Our target was the energy transducer TonB from Terriglobales, possibly just one domain of it. The site was a largely hydrophobic patch formed by two helical stretches and their neighbouring loops, with a strand at its edge.

Here is the target: MSFSRFKSWVARAALVAVIAASVTPSALADDRKIKSEVKPAYPELAKKMNVSGAVKVEIVITPAGTVKSAKALGGHPLLIEPSVEAAKKCKFEPGSGETTQVMTFNFKAAQ

And here is the starting binder, a nanobody: EVQLVESGGGLVQPGGSLRLSCAASGRTSNIIIWAWFRQAPGQEREFVAGIDFVRGSLLYADSVRGRFTNSRDNSKNTLYLQMNSLRAEDTAVYYCAAITVDYSSGSPRPDIYRYWGQGTLVTVSS

Predicted starting complex, target first:
């Protein structure tokens, strides 16, 4: 019965081919292209005190291009909530699955 | 919870100087902005000066820049406002205020306008 030796060689050759095929562009996942961008409201208190800076928001985008969740990664606490709310309202191009990417919102004081 | 107590208000002539103090107690380590506001009769409260602990910067309204100086004493947990070259338009009730952040929820969220002192009156009159 030589079928087990034959299957062993085919399995190793198939494993090499599968490994080569499984090195796919998952490490090359692209950011989803934005379709509609919403700018955050500049809080009145932050504006009056000239609090400025960038807020980074991690978003999860559905296949349909909507933002499923948004979480601030950093930024001034006075600027976080308006940035998260703006991120939730953004729309992106449709894709094949969920993607996670980072948005940056910049707040520049008038003075 | 943060408690703030102002002191140092009074009557002063134009061109004079005054130093206001704001003593803080409670959970002061959560303060991200510690600031002075003022309110003249018939006016809304306006920002005067403050410390932004997130960026490590001093904040001043344009109307007081160069005349007023913020500072603090960590050992006494006290914020000071040194007011020089006082003018009649500086007459107001001066309030100390703190903005804190609650880190317990996983997302930092500021408690804006939560913590105010009772105010101290500054009158600039000849």
């Amino acid at each position: 019965m030589s079928f087990s030796r034959f299957k062993s060689w085919v399995a190793r050759a198939a494993l090499v081919a599968v490994i080569a095929a499984s090195v796919t562009p998952s490490a090359l996942a692209d950011d989803r292209k934005i379709k509609s961008e919403v700018k955050p409201a500049y809080p009145e208190l932050a504006k009056k005190m000239n609090v400025s800076g960038a807020v980074k928001v991690e978003i999860v985008i559905t296949p349909a291009g909507t933002v499923k969740s948004a979480k601030a990664l950093g930024g001034h606490p006075l600027l976080i909530e308006p940035s998260v709310e703006a991120a939730k309202k953004c729309k992106f191009e449709p894709g094949s699955g969920e993607t996670t990417q980072v948005m940056t919102f910049n707040f520049k004081a008038a003075q | 919870e943060v408690q703030l107590v102002e002191s140092g208000g009074g009557l002063v002539q134009p061109g004079g100087s005054l130093r206001l103090s704001c003593a803080a107690s409670g959970r002061t380590s959560n303060i991200i902005i510690w600031a002075w506001f003022r309110q003249a009769p018939g006016q809304e409260r306006e920002f005067v000066a403050g410390i932004d602990f997130v960026r490590g910067s001093l904040l001043y309204a344009d109307s007081v820049r160069g005349r007023f100086t913020n500072s603090r004493d960590n050992s006494k947990n006290t914020l000071y406002l040194q007011m020089n070259s006082l003018r009649a338009e500086d007459t107001a009730v001066y309030y100390c205020a703190a903005i804190t952040v609650d880190y317990s929820s996983g997302s930092p969220r500021p408690d804006i306008y939560r913590y105010w002192g009772q105010g101290t009156l500054v009158t600039v009159s000849s």

Nothing was tested at the bench, so every structure and every change in binding was a computed prediction. I'll number residues sequentially along each chain, without an antibody scheme. Substitutions were always in the binder, and the partners I name for them belong to the target.

## Variant 1

We began in CDR3 with Pro108→Thr, where the proline had no steady partner. The result was a poorer predicted binder. It had no reliable pose, perhaps because this version of the loop relied on proline's stiffness.

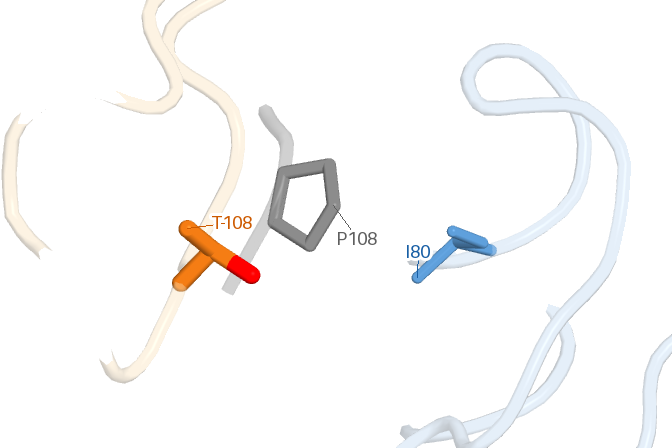
Pro108→Thr is overlaid on the earlier pose near target Ile80, with the old side chain gray, the new one orange and the target blue. Only one of the repeated predictions is pictured each time, with dashes for its possible hydrogen bonds; the text goes by what most predictions agree on, which may be fewer bonds.

## Variant 2

Ile112→Leu altered a CDR3 residue that rested on Leu78. This too made a poorer predicted binder. Its placement was uncertain, but since leucine is similarly greasy, the branching of the side chain may have mattered.

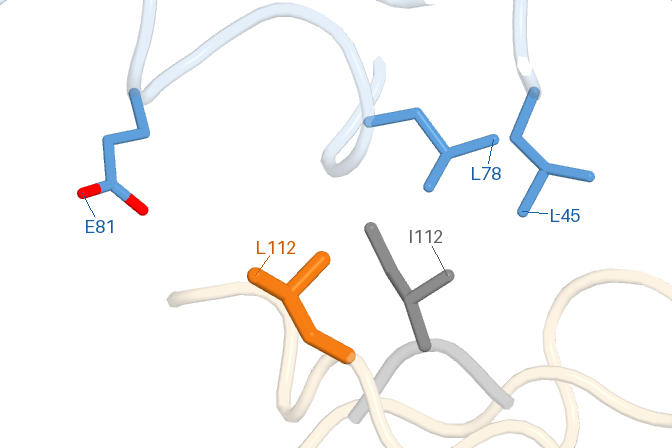
Ile112→Leu is shown with target Leu45, Leu78 and Glu81.

## Variant 3

Ile99→Arg put a charge where CDR3 lay against Leu45 and Leu78. The variant was a poorer predicted binder, so the starting design remained our baseline. No clear pose emerged; arginine probably suited those oily neighbours badly.

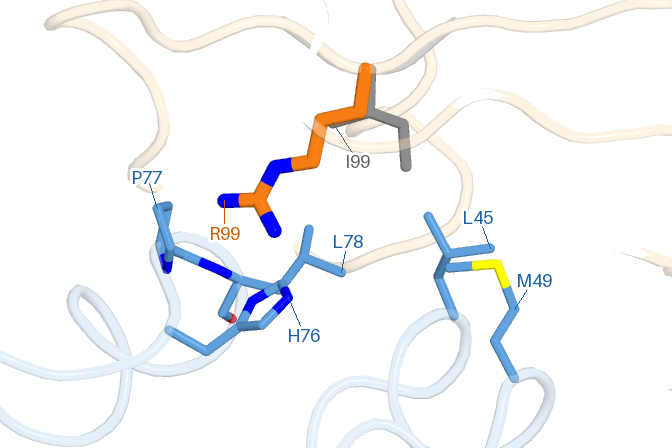
Ile99→Arg is overlaid on the earlier pose near target Leu45, Met49 and Leu78.

## Variant 4

In CDR2, Arg55→Asn shortened a residue that hydrogen-bonded to target Ser52 and the backbone of Asn50. Out came a far better predicted binder, which became the baseline. Asparagine bonded to the backbone of Ser52, and a compact, neutral group may have fitted this loop more easily than a long, charged one.

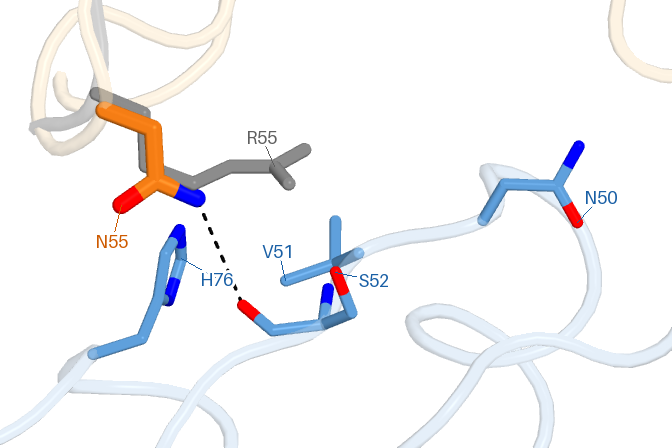
Arg55→Asn is shown with target Asn50, Val51, Ser52 and His76.

## Variant 5

Ile33→Val in CDR1 and Leu59→Phe in CDR2 changed residues touching Met49, while Pro110→Val in CDR3 changed one touching Pro77 and Ile80. Together they gave a far poorer predicted binder. With no dependable pose, I can only suspect a disturbed hydrophobic fit.

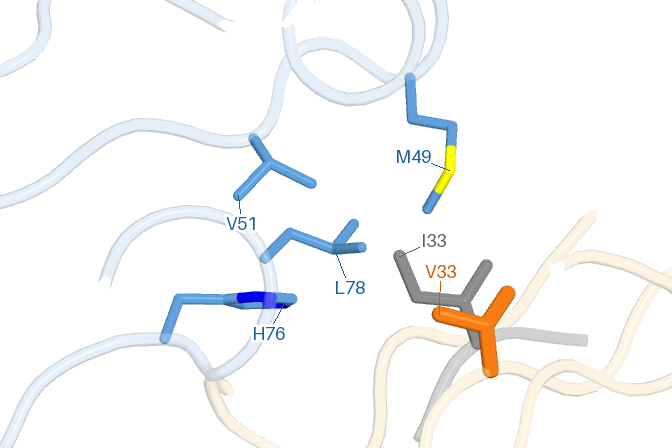
Ile33→Val is shown with target Met49, Val51, His76 and Leu78.

## Variant 6

Ile32→Ala and Ile33→Val trimmed the CDR1 side chains that met Pro77 and Met49, respectively. Here was another far poorer predicted binder. It could not be placed with confidence, possibly because the shorter side chains left the patch underfilled.

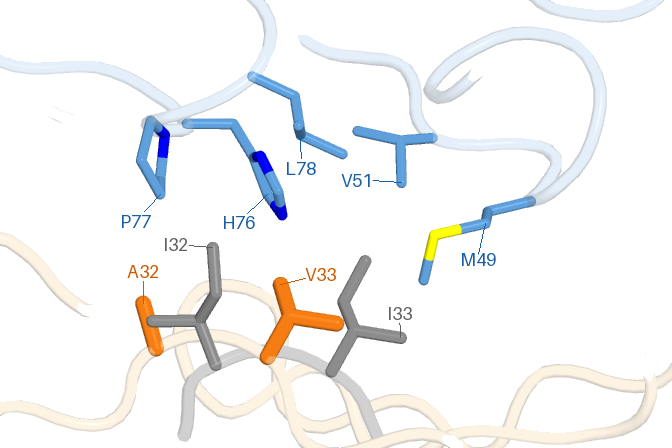
Ile32→Ala and Ile33→Val are shown with target Met49, Pro77 and Leu78.

## Variant 7

Leu58→Pro, at a CDR2 position without steady contacts, came with Arg109→Val in CDR3. The arginine had leaned on Glu81 and formed a salt bridge with Glu85, while lying near the positive Lys88. The pair made a better predicted binder, and both were kept.

Pro58 found no partner, but Val109 nestled against Ile80, Glu81 and Val84. Nonpolar packing and relief from charge repulsion plausibly outweighed the lost salt bridge, although the proline may also have contributed.

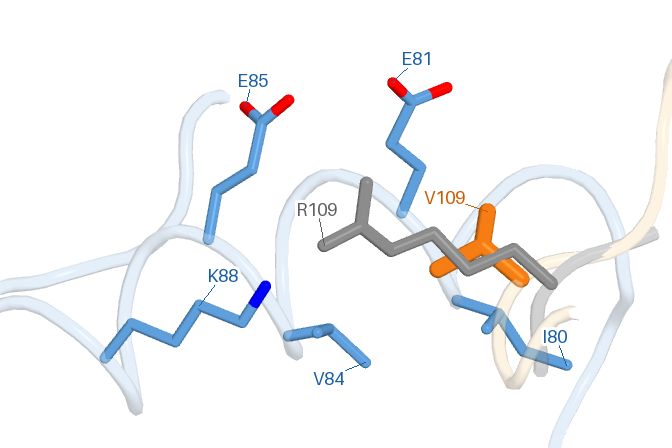
Arg109→Val is shown with target Ile80, Glu81, Val84, Glu85 and Lys88.

## Variant 8

Asp52→Asn neutralised the CDR2 residue that hydrogen-bonded to His76, and Val109→Ile enlarged the one against Ile80, Glu81 and Val84. This was a far poorer predicted binder. Its pose was unresolved; my guess is that the histidine preferred a carboxylate to an amide.

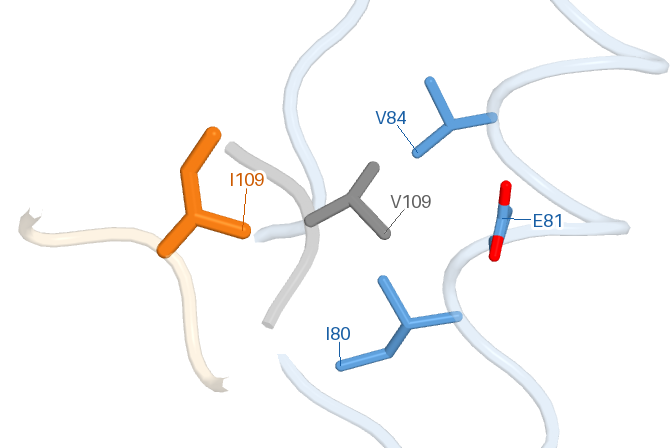
Val109→Ile is overlaid on the earlier pose near target Ile80, Glu81 and Val84.

## Variant 9

Next came Ile33→Arg, Tyr103→Pro and Ile112→Thr. Ile33 had sat on Met49 and Ile112 on Pro77, which Tyr103 only grazed. The combination was a far poorer predicted binder. It lacked a trustworthy pose, and I suspect polar groups on a greasy surface, or a proline distorting CDR3.

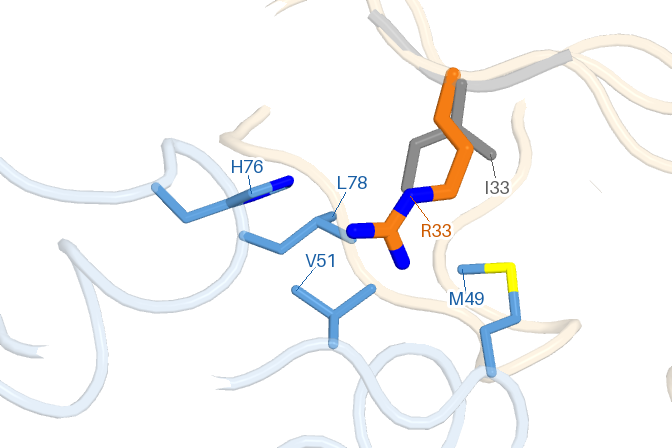
Ile33→Arg is overlaid on the earlier pose near target Met49, Val51 and Leu78.

## Variant 10

Asp52→Lys reversed the charge facing His76. With it came Leu59→Phe, where leucine skimmed Met49, Asn50 and Val51, and Val109→Leu, where valine met Ile80, Glu81 and Val84. A far poorer predicted binder resulted. No convincing pose was found, though losing the histidine's acidic partner was again a plausible cause.

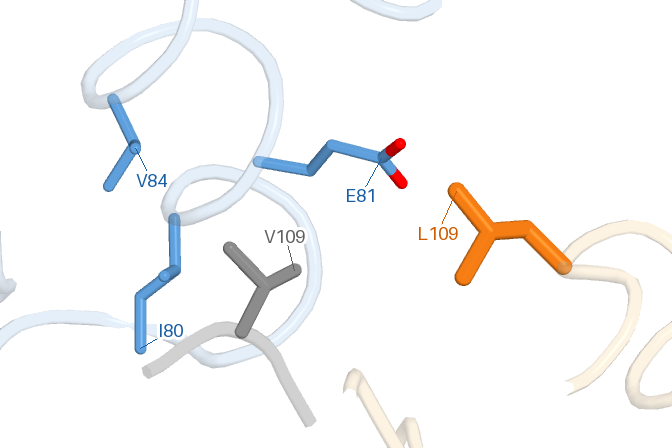
Val109→Leu is overlaid on the earlier pose near target Ile80, Glu81 and Val84.

## Variant 11

Pro108→Thr returned, alongside Trp34→Met in CDR1 and Arg114→Val in CDR3. By now the proline brushed Ala70, Lys71, Ala72 and Ile80; the tryptophan had no steady partner, and the arginine lay on Leu45. This better predicted binder became the baseline.

Thr108 pressed against Lys71 and Ala72 and hydrogen-bonded to the backbone of Ala72. Met34 made no steady contact, Val114 only grazed Leu45, and Ile112 regained Leu78. Threonine can donate hydrogen bonds where proline cannot, yet it had hurt on its own earlier, so any benefit probably depended on the surrounding sequence.

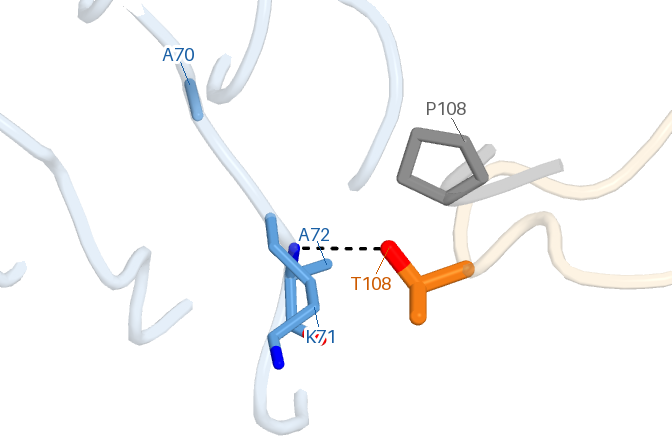
Pro108→Thr is shown with target Ala70, Lys71 and Ala72.

## Variant 12

Val101→Ala, Ser105→Pro and Tyr113→Thr all fell in CDR3, and only the valine had a steady partner, Pro77. They yielded a better predicted binder and were carried forward.

Ala101 still touched Pro77, while the other two stayed out of the interface. Elsewhere, Ile32 gained Leu78, Ile99 lost it, and Thr108 lost Lys71. These contacts did not clearly explain the gain.

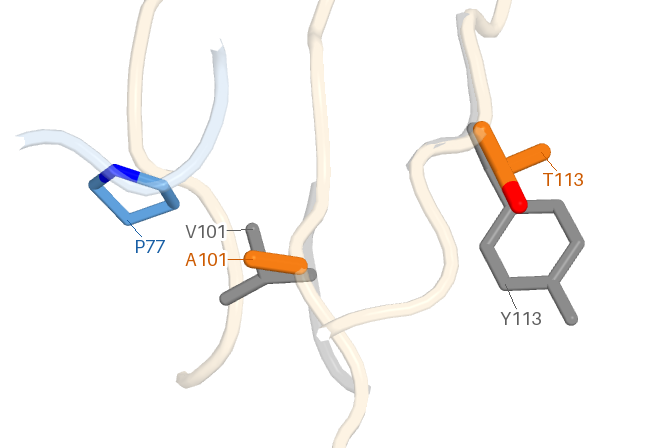
Val101→Ala and Tyr113→Thr are shown with target Pro77.

## Variant 13

Ser57→Val changed a CDR2 residue with no lasting target contact. The variant was a comparable predicted binder, and the baseline stood. Valine found no partner either, which probably explains the indifference.

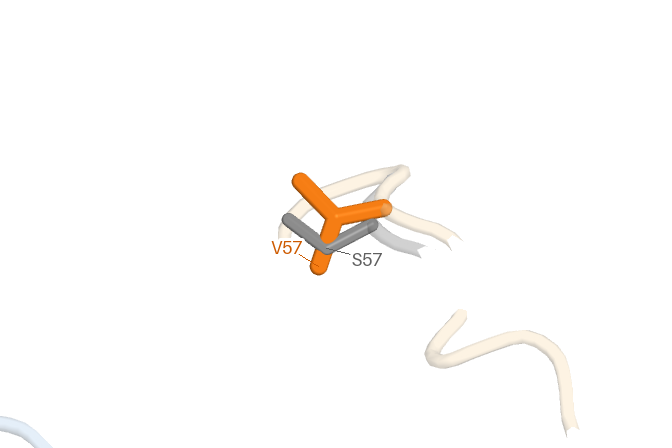
Ser57→Val is shown with no target residue close enough to draw.

## Variant 14

Ile33→Ser, Ala101→Pro and Tyr103→Trp came together. The isoleucine had rested on Met49 and the alanine on Pro77, while the tyrosine brushed Pro77 and Ile80. We got a far poorer predicted binder.

Ser33 and Pro101 kept those partners and Trp103 settled on Ile80, but the pose shifted. Binder Ala35 gained Met49 and Asp52 leaned on Val51 and His76, while Phe47 lost Met49 and Val54 lost Pro77. A small polar serine may have covered the methionine poorly, though either CDR3 substitution could have moved the binder.

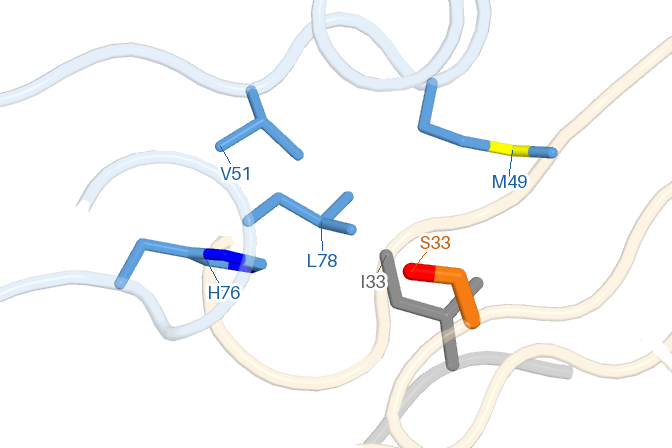
Ile33→Ser is shown with target Met49, Val51, His76 and Leu78.

## Variant 15

Met34→Trp and, in CDR3, Asp102→Ile changed residues without steady partners, while Val109→Ile revisited the contact with Ile80, Glu81 and Val84. As a predicted binder it was about equal, so none was kept.

Ile109 held Glu81 and Val84 but lost Ile80, and the other two remained unengaged. The backbone of binder Arg45 bonded to Lys48, and Thr108 regained Lys71. Small gains and losses may have cancelled.

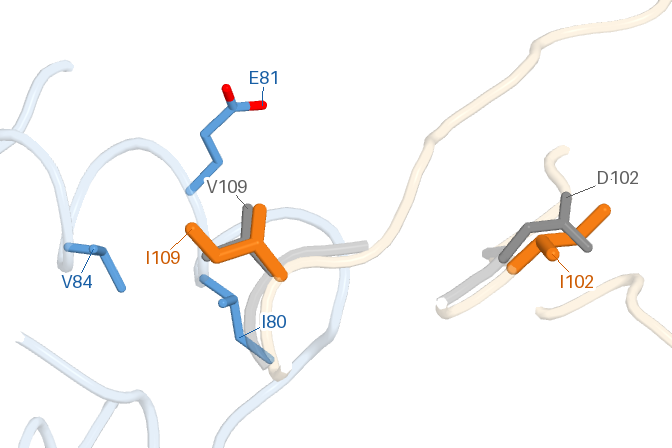
Val109→Ile and Asp102→Ile are shown with target Ile80, Glu81 and Val84.

## Variant 16

Leu59→Tyr enlarged a residue that just reached Met49, and Thr108→Met replaced the one touching and hydrogen-bonding to Ala72. That made a far poorer predicted binder.

Tyr59 lay against Met49 and Asn50, Met108 against Lys71 and Ala72, and binder Ala35 reached Met49. The extra packing may not have repaid the lost hydrogen bond, or an aromatic ring at 59 may have been unwelcome.

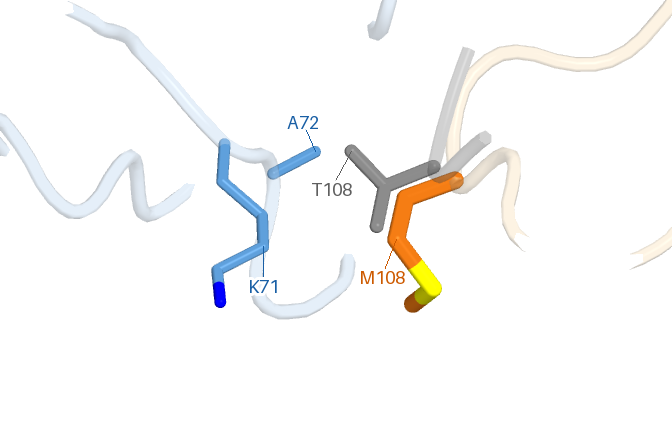
Thr108→Met is shown with target Lys71 and Ala72.

## Variant 17

Gly56→Arg added a long side chain at a CDR2 position without steady contacts. It was neither a better nor a poorer predicted binder, and glycine stayed. Although Asn55 regained its bond to the backbone of target Ser52, the arginine engaged nothing and presumably faced solvent.

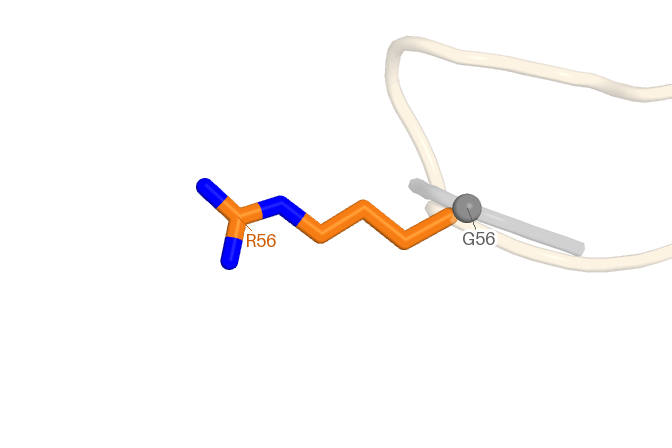
Gly56→Arg is shown with no target residue within drawing range.

## Variant 18

Ile33→Val altered the contact with Met49, Asp52→Arg the bond to His76, and Val109→Ile the packing against Ile80, Glu81 and Val84. The outcome was a far poorer predicted binder.

Val33 kept Met49 and Ile109 kept Glu81 and Val84, but Arg52 had no steady partner, and nearby Val54 lost His76 and Pro77. Leu59 gained Asn50, and Thr108 gained Lys71. Since Ile109 was tolerated in variant 15, suspicion fell on the other two substitutions, especially the charge reversal.

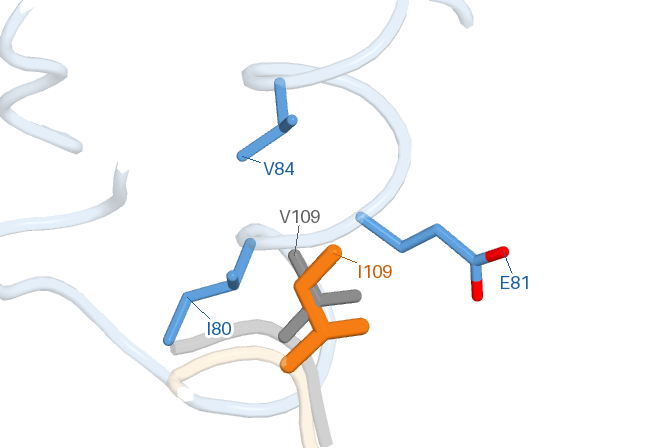
Val109→Ile is shown with target Ile80, Glu81 and Val84.

## Variant 19

Ile31→Thr made a CDR1 residue with no steady partner more polar. It gave much the same predicted binder and was not adopted. Threonine also stayed off the target, so there was probably little to gain or lose.

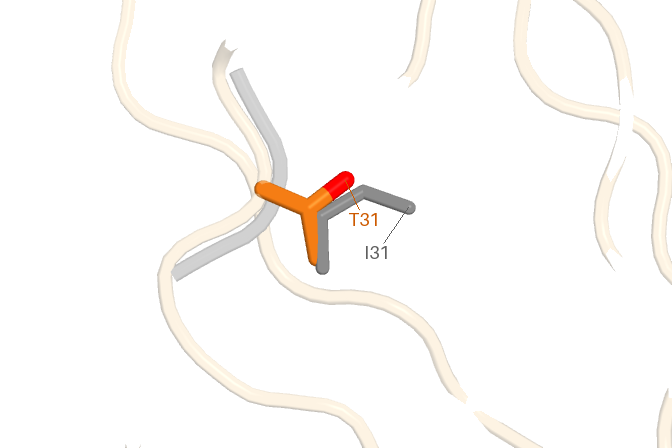
Ile31→Thr is shown with no target residue near enough to include.

## The design and its lessons

The best design overall was variant 12, a far better predicted binder than the start, with a confidently modelled interface. It carried Trp34→Met, Arg55→Asn, Leu58→Pro, Val101→Ala, Ser105→Pro, Pro108→Thr, Arg109→Val, Tyr113→Thr and Arg114→Val.

Here is its sequence: EVQLVESGGGLVQPGGSLRLSCAASGRTSNIIIMAWFRQAPGQEREFVAGIDFVNGSPLYADSVRGRFTNSRDNSKNTLYLQMNSLRAEDTAVYYCAAITADYSPGSTVPDITVYWGQGTLVTVSS

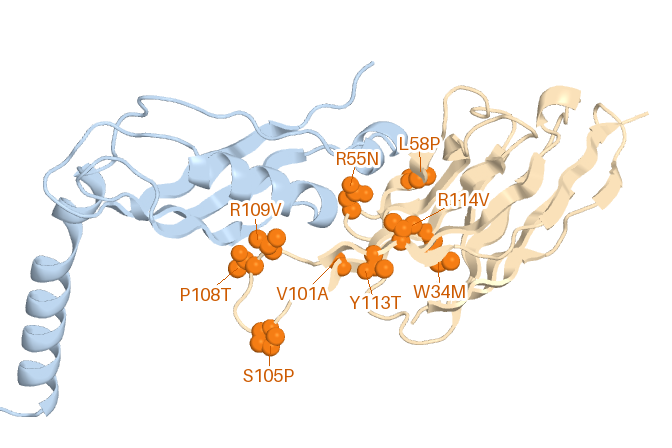
The final complex is shown with the target pale blue, the binder pale orange and the side chains changed from the start as orange spheres.

So what did this target want? The predictions favored a close hydrophobic fit. Binder Ile33, Ile99 and the framework's Phe37 and Phe47 surrounded target Met49, while Ile32, Val54, Ala101, Pro110 and Ile112 gathered on target Pro77 and its neighbours.

Around that core, they favored aspartate at binder position 52 for target His76, a compact valine at 109 against the helix, and, in the later sequence, threonine at 108 for the backbone of target Ala72. Asparagine in place of arginine at 55 was the only gain traced to a single substitution, though its hydrogen bond came and went.

The predictions argued against arginine at 99 and even leucine at 112. They also disfavored every variant that replaced Ile33 or Asp52 or put an aromatic ring at 59, though those substitutions always had company. The pattern they favored was to preserve the shape of the greasy core, keep new charges out of it, and use short polar side chains where the rim offered a hydrogen bond.